Student: The target is a GIY-YIG nuclease family protein from Streptomyces, and the site spans several of its strands, helices and loops. The binder is a 65-residue helical minibinder.

Target sequence: MNERTAVYRLFDSEGRLLYVGISNDPGFRWKQHRGDKQWWQHVADKTVTWYDTRMLALQAEALAIHTEAPMYNTVKPYLISDVPDALSVSREPSAFDRQLRAAAEHRARMLAEFEDRDSELRGLLVKGRAEGKGPSHMAKLTGFTREWVAKIAPDPKKAGYHAAVVRRMNKLSD

Starting binder: MSEELREVLARFDETPPDDMSAADLRAAIPVFDRARVEAYLRGDRRRLRLYARLIRQTYRALRRR

Predicted complex (target, then binder):
């Protein structure tokens, strides 16, 4: 089922995570909880995150329950693969542990940012070739070699190129 | 989604979570959650761990209020 589905989180006034659930109609689901859950009296705030499919929402719910330890979820849903115990709530880290984790987090953010910019650049190279820009021209603009540019963005008119590739690049609208 | 993640990460770099509003902290959780799901599904354990830690920091800051 490819139905858009929300993951919702319920918090108490102290910011504690009470419950994580999924629904395609969170407002209706919350009315059900209000009617049949005693802990509903503790809910002070709610958040909603929409996912494009029910499968994505189920995975998000499973990850949240496994790693965020909501107070009132009684069943831990199945995960496709194991989540390492190190992702669970752990005891207080040392000052050195905090420093090391912060450095690793910063490095990971830089790598993620690089990967996003790299993906955008590769997309622009492909778009440029589709619009008639040559690989030598684009290499001069980017500082990459002509050979690398030609590898990433092959000539749409030559390299075993077919209408299916062009359609994939342009995204199907219907 | 990557723009949302970039903005939230920048906010965490500029402002310690303990100094952020409860509303901003709660708003960060869905953004990190989406990034975590994507990392989990593609087997990217490094990013999975990163976003899980950021979520824990966010909850810790919420509880200190």
């Amino acid at each position: 089922m490819n139905e858009r589905t929300a993951v919702y989180r319920l918090f108490d006034s102290e910011g504690r995570l009470l419950y994580v659930g999924i629904s395609n109609d969170p407002g209706f689901r919350w009315k059900q909880h209000r009617g049949d859950k005693q802990w509903w009296q503790h809910v002070a705030d709610k958040t909603v995150t929409w996912y494009d499919t029910r499968m994505l929402a189920l995975q998000a719910e499973a990850l949240a329950i496994h790693t965020e330890a909501p107070m009132y979820n009684t069943v831990k849903p199945y995960l496709i693969s194991d989540v390492p115990d190190a992702l669970s709530v752990s005891r207080e880290p040392s000052a050195f542990d905090r420093q090391l984790r912060a450095a690793a987090e910063h490095r990971a953010r830089m790598l993620a940012e690089f990967e996003d910019r790299d993906s955008e650049l590769r997309g622009l190279l492909v778009k440029g070739r589709a619009e008639g820009k040559g690989p030598s021209h684009m290499a001069k603009l980017t500082g990459f070699t002509r050979e690398w540019v030609a590898k990433i963005a092959p000539d749409p008119k030559k390299a075993g190129y077919h209408a299916a590739v062009v359609r994939r690049m342009n995204k199907l609208s219907d | 989604m990557s723009e949302e993640l970039r903005e939230v990460l920048a906010r965490f770099d500029e402002t310690p979570p303990d100094d952020m509003s409860a509303a901003d902290l709660r708003a960060a959780i869905p953004v990190f959650d989406r990034a975590r799901v994507e990392a989990y599904l593609r087997g990217d354990r490094r990013r999975l761990r990163l976003y899980a830690r950021l979520i824990r920091q966010t909850y810790r800051a919420l509880r200190r209020r």

How do they meet?

Tutor: Every structure and outcome here is a computed prediction, with nothing measured at the bench. The binder's second helix lies across the target's strands and an adjoining helix, with binder R26, D33 and R36 forming salt bridges to target D45, R9 and E68, respectively. Its third helix reaches target F11, L17, E68 and L87. Each variant is compared with the parent, meaning the best design so far.

Student: What does D13F do?

Tutor: Computed binding goes down, so the parent stays. Binder D13, in the first helix, has no steady target contact, yet with phenylalanine there the binder cannot be placed reliably. The contacts don't explain why.

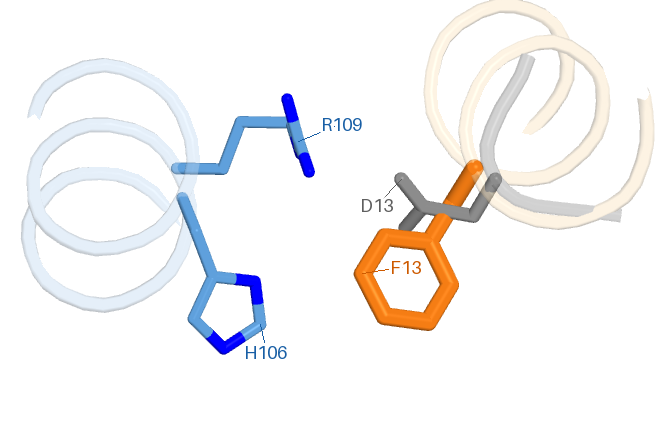
D13F overlaid on the parent's pose near target H106 and R109, with the old side chain gray, the new one orange and target residues blue. These views use one predicted model apiece and draw its polar contacts as dashes; the discussion ignores those that don't recur across predictions.

Student: How about P30V/D33H?

Tutor: The modelled interaction gets weaker, and the pair is dropped. In the parent's second helix, P30 rests against target T49, while D33 pairs with target R9 and hydrogen-bonds to target Y51. The variant has no dependable pose. Losing the salt bridge may matter, but two positions change together.

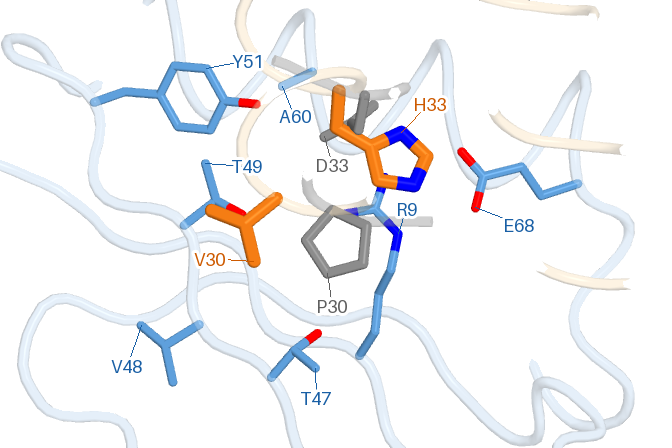
P30V/D33H with target R9, T49, Y51 and E68.

Student: And P30V alone?

Tutor: Computed binding goes up, and this becomes the parent. Valine keeps proline's contact with target T49. Elsewhere, binder R46 and R47 gain salt bridges to target E115 and D116, and R47 hydrogen-bonds to the backbone of target A112. Proline lacks the backbone NH that helices use for hydrogen bonding, so replacing it may let the binder settle differently. This also points to D33H as the previous variant's problem.

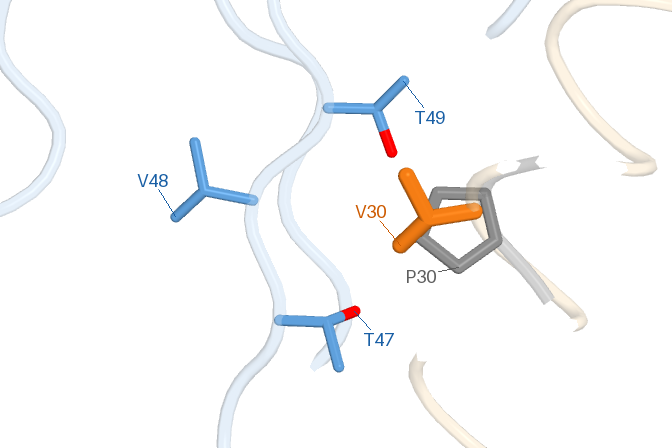
P30V beside target T47, V48 and T49.

Student: What happens with D33K/R47V?

Tutor: The modelled interaction gets much weaker, and no clear pose emerges. Lysine puts a positive charge where binder D33 pairs with target R9. In the third helix, valine cannot make the salt bridges that R47 forms with target E115 and D116. Either could be costly, and neither is kept.

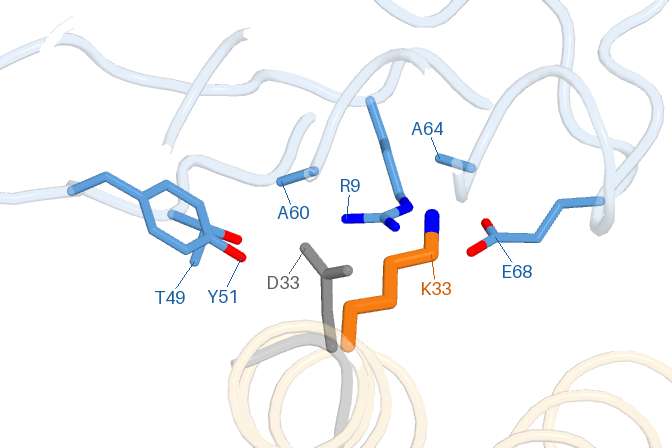
D33K overlaid on the parent's pose near target R9, Y51 and E68.

Student: What about Y40N/R47K?

Tutor: Computed binding goes down sharply, leaving the parent in place. Binder Y40, in the second helix, nestles against target L63, L79, I80, S81 and V83, a surface that the small, polar asparagine probably cannot cover. Lysine retains binder R47's charge but has fewer ways to hydrogen-bond. The variant's placement is uncertain, and the two effects cannot be separated.

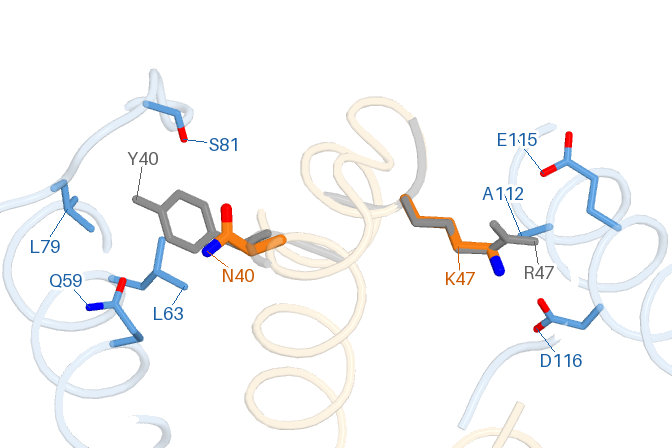
Y40N/R47K overlaid on the parent's pose near target L63, L79, E115 and D116.

Student: How does I29T/L50Y fare?

Tutor: It makes the modelled interaction far weaker and is set aside. Binder I29, in the second helix, leans on target R9, and binder L50, in the third, sits against target A108 and R109. No reliable arrangement remains afterward. Threonine may offer too little nonpolar surface, or tyrosine too much bulk.

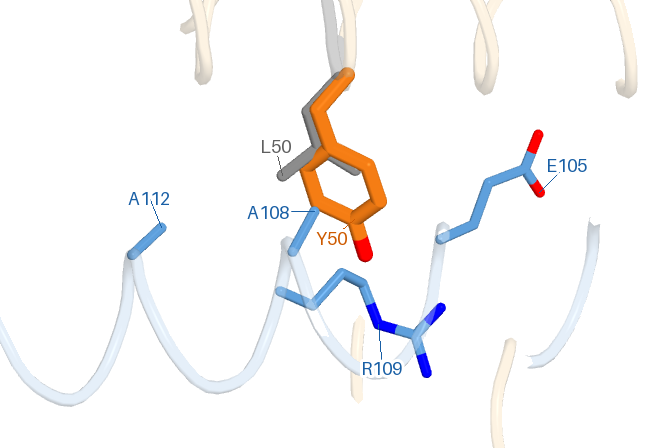
L50Y overlaid on the parent's pose near target E105, A108, R109 and A112.

Student: And R6Y/L41A?

Tutor: Computed binding goes a long way down, so neither is carried forward. Binder R6, in the first helix, bridges to target E113 while lying near the like charge of target R117. Binder L41, in the second, only grazes target L56 and Q59. The variant has no trustworthy pose, perhaps because the bridge is gone or because leucine supports the binder's own fold.

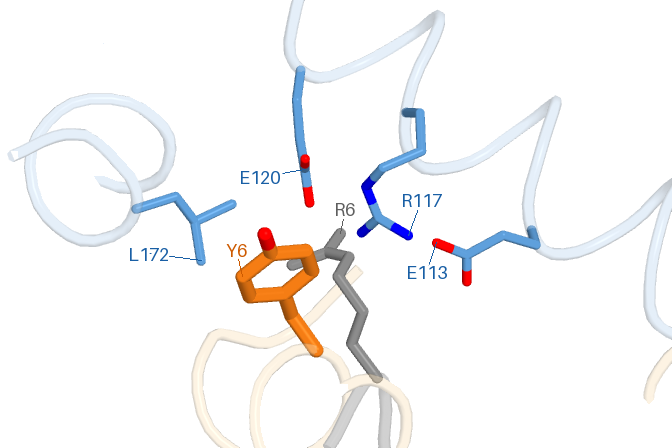
R6Y with target E113, R117 and E120.

Student: What comes of R47A/A52K?

Tutor: A much weaker modelled interaction, and the parent stands. Alanine removes binder R47's means of bonding to target A112, E115 and D116. Binder A52, also in the third helix, has no regular partner, and the uncertain pose leaves lysine's role unknown. Each variant replacing R47 fares badly, which suggests it matters, though each carries a second substitution.

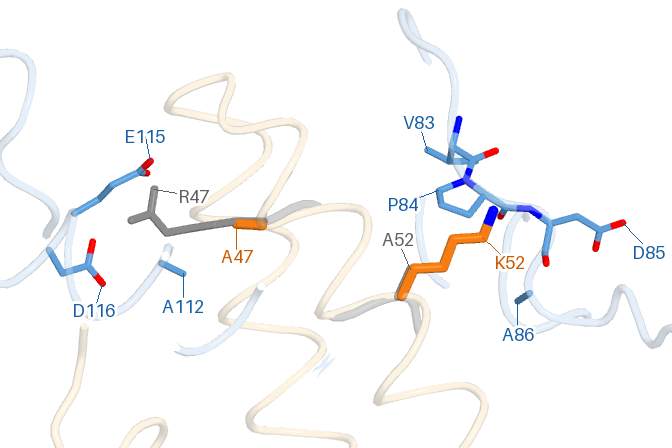
R47A/A52K overlaid on the parent's pose near target P84, A112, E115 and D116.

Student: How about I29A/Y40E?

Tutor: Computed binding goes down steeply, with no settled pose, and the pair is discarded. Alanine shortens the side chain touching target R9, while glutamate brings a charge to the largely nonpolar patch around target L63 and L79. Both Y40 replacements fit a need for a broad ring there, though neither isolates it.

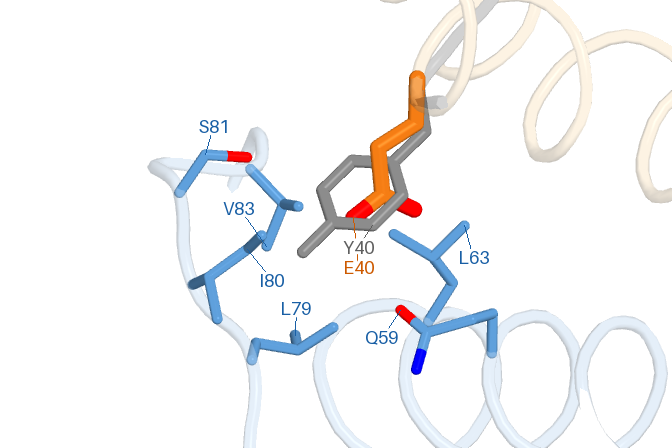
Y40E overlaid on the parent's pose near target L63, L79, I80 and V83.

Student: What does R56E/Y59H do?

Tutor: The modelled interaction gets much stronger, making this the new parent. Both positions are in the third helix. Binder R56 only brushes target A86 and L87, whereas E56 forms a salt bridge with target R101. Histidine preserves tyrosine's packing against target F11, L17 and E68, along with the hydrogen bond to E68. Elsewhere, binder D33 adds a backbone hydrogen bond to target Y51, and binder V37 and A52 reach target Q59 and L87. The new charge pair is a plausible cause, but the credit belongs to the substitutions jointly.

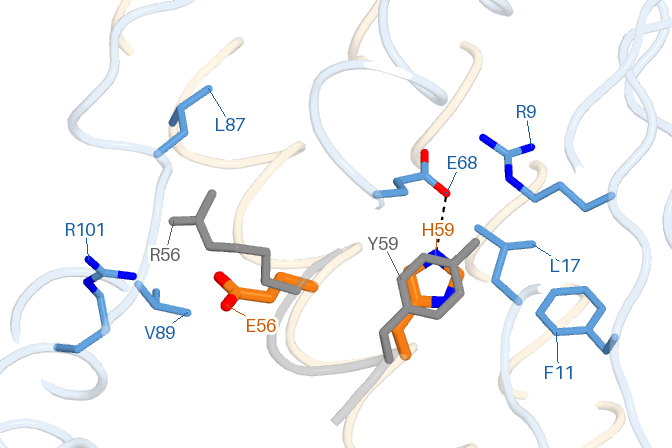
R56E/Y59H with target F11, L17, E68, L87 and R101.

Student: And R36M?

Tutor: Computed binding goes down, so arginine stays for this round. In the second helix, binder R36 touches target L63, hydrogen-bonds to T67 and bridges to E68, despite sitting near target R9's positive charge. Methionine lies against L63 and T67 but loses both polar links, which apparently outweighs any relief from repulsion.

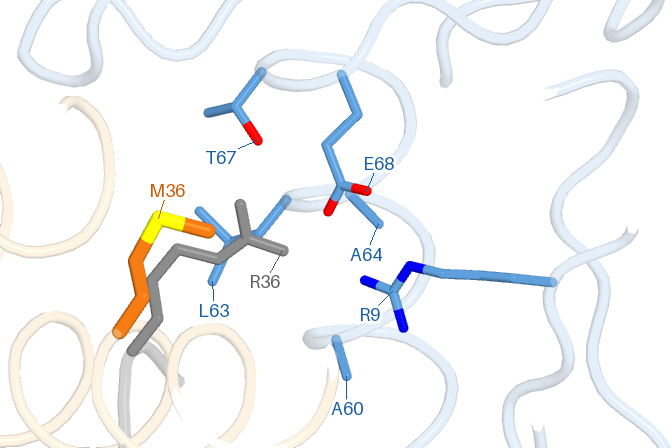
R36M with target R9, L63, T67 and E68.

Student: What about L50N/R53E?

Tutor: The modelled interaction becomes far weaker, and the parent is retained. Binder L50 contacts target A108 and R109, and its third-helix neighbour R53 lies along target R101 and E105 and hydrogen-bonds to the backbone of target A86. Neither replacement holds a steady contact. The binder shifts, and its D13 loses a salt bridge with target R109. An acid near target R101 is evidently no guarantee of a gain.

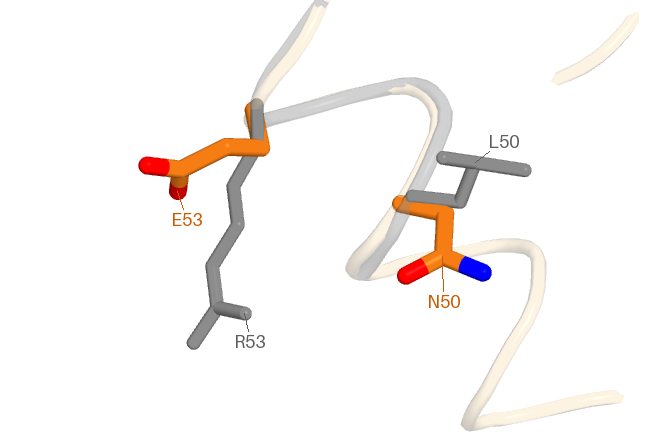
L50N/R53E with the parent overlaid on the variant's pose and no target residue near enough to draw.

Student: What does D33H do alone in this parent?

Tutor: It sends computed binding far down and is not adopted. Binder D33 bridges to target R9 and hydrogen-bonds to target Y51, while the histidine variant has no convincing pose. One possibility is that aspartate's negative charge helps binder R36 tolerate being so close to target R9.

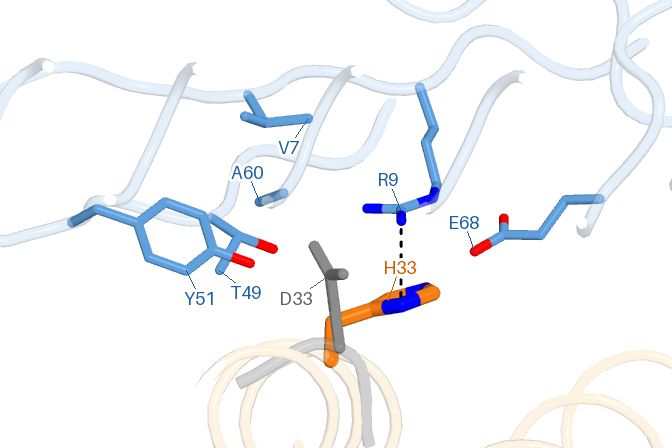
D33H with target R9, Y51, A60 and E68.

Student: And I55L?

Tutor: The modelled interaction gets weaker, so isoleucine remains. Binder I55, in the third helix, presses against target E68, which leucine hardly reaches. Binder D33's backbone hydrogen bond to target Y51 and binder V37's contact with target Q59 also disappear. The side chains are isomers, so shape seems to matter here.

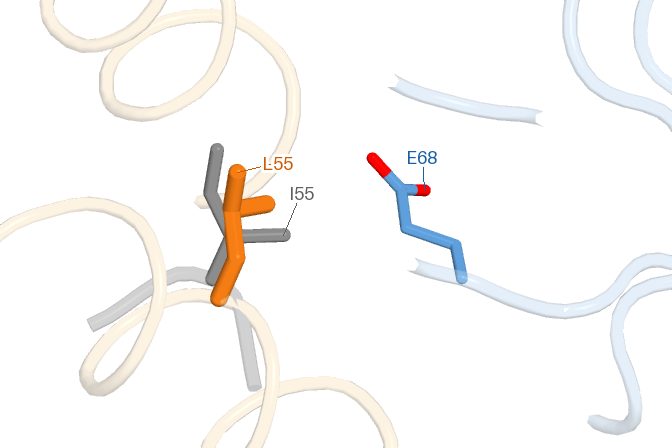
I55L beside target E68.

Student: How does D33H/R36M fare?

Tutor: Computed binding goes up, and both substitutions enter the parent, although each alone lowers it. Binder H33 hydrogen-bonds to target R9, Y51 and the backbone of A60, and fits against R9, A60 and A64. Binder M36 rests on target L63 and T67. Previously, D33 and R36 each had one opposite and one like charge nearby in target R9 and E68. Removing just one probably leaves the other unbalanced, whereas replacing both trades the charged network for packing and hydrogen bonds.

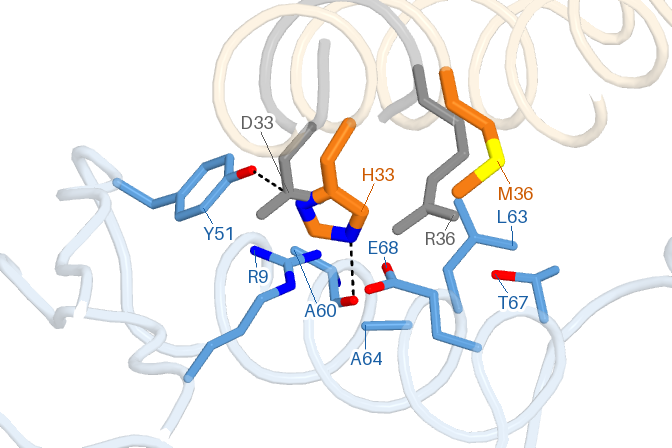
D33H/R36M with target R9, Y51, A60, L63, T67 and E68.

Student: What happens with L9V/R63N?

Tutor: The modelled interaction gets much weaker, and the parent is unchanged. Binder V9, in the first helix, still touches target R109, and binder N63, in the third, still touches target R16. Binder R53 and H59 lose contact with target E105 and F11, respectively, but these modest changes hardly explain so large a drop.

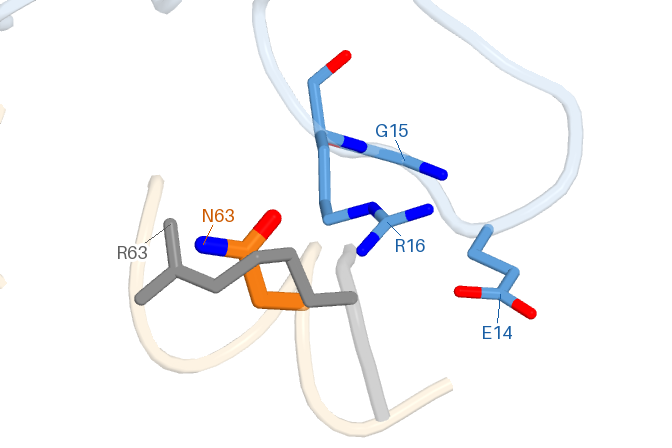
R63N beside target E14, G15 and R16.

Student: And H33Y?

Tutor: Computed binding goes down heavily, so histidine stays. Binder H33 makes its hydrogen bonds among target R9, Y51 and A60, and with tyrosine the binder has no well-defined position. The larger ring probably cannot fit that space or reproduce those bonds.

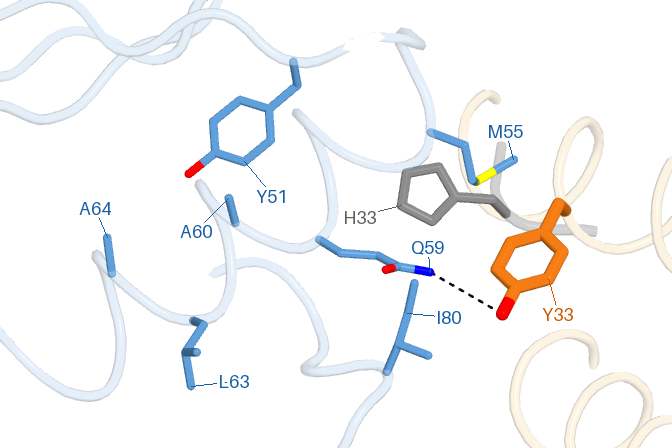
H33Y with target Y51, A60, L63 and A64.

Student: Which design comes out best overall?

Tutor: The one carrying P30V/D33H/R36M/R56E/Y59H, whose modelled interaction is much stronger than the starting binder's and whose interface is confidently predicted.

Final binder: MSEELREVLARFDETPPDDMSAADLRAAIVVFHRAMVEAYLRGDRRRLRLYARLIEQTHRALRRR

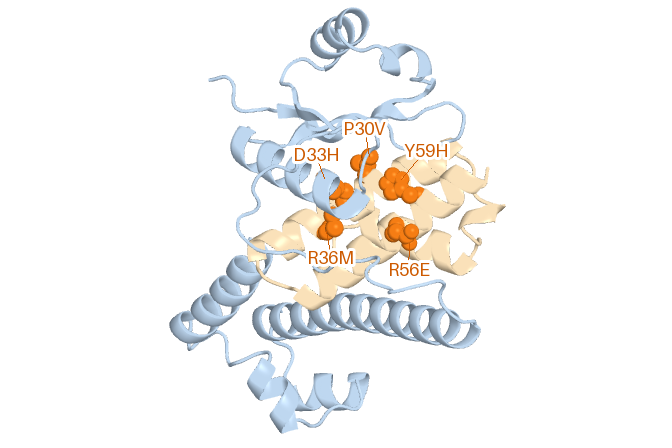
The final complex, with the target pale blue, the binder pale orange and side chains that differ from the start as orange spheres.

Student: So what does this target want from a binder?

Tutor: On the binder's second helix, the predictions favor valine over proline at 30, against target T47 and T49. They favor histidine at 33 together with methionine at 36, giving hydrogen bonds to target R9 and Y51 and packing along the helix from A60 to T67. Binder Y40 appears to suit the patch around target L63 and L79.

On the third helix, they favor isoleucine at 55 against target E68, and the combination of glutamate at 56 with histidine at 59. In the final pose, though, E56 touches target L87 and no longer bridges to R101. Binder R47 facing target E115, and binder L50 against target A108 and R109, also look worth keeping, although, as with Y40, the evidence comes from paired substitutions.

The predictions disfavor tyrosine at 33, variants that put small polar or acidic side chains at 40 or 50, and making only one of D33H and R36M. Where neighbouring charges interlock like this, substitutions are best judged together as well as singly.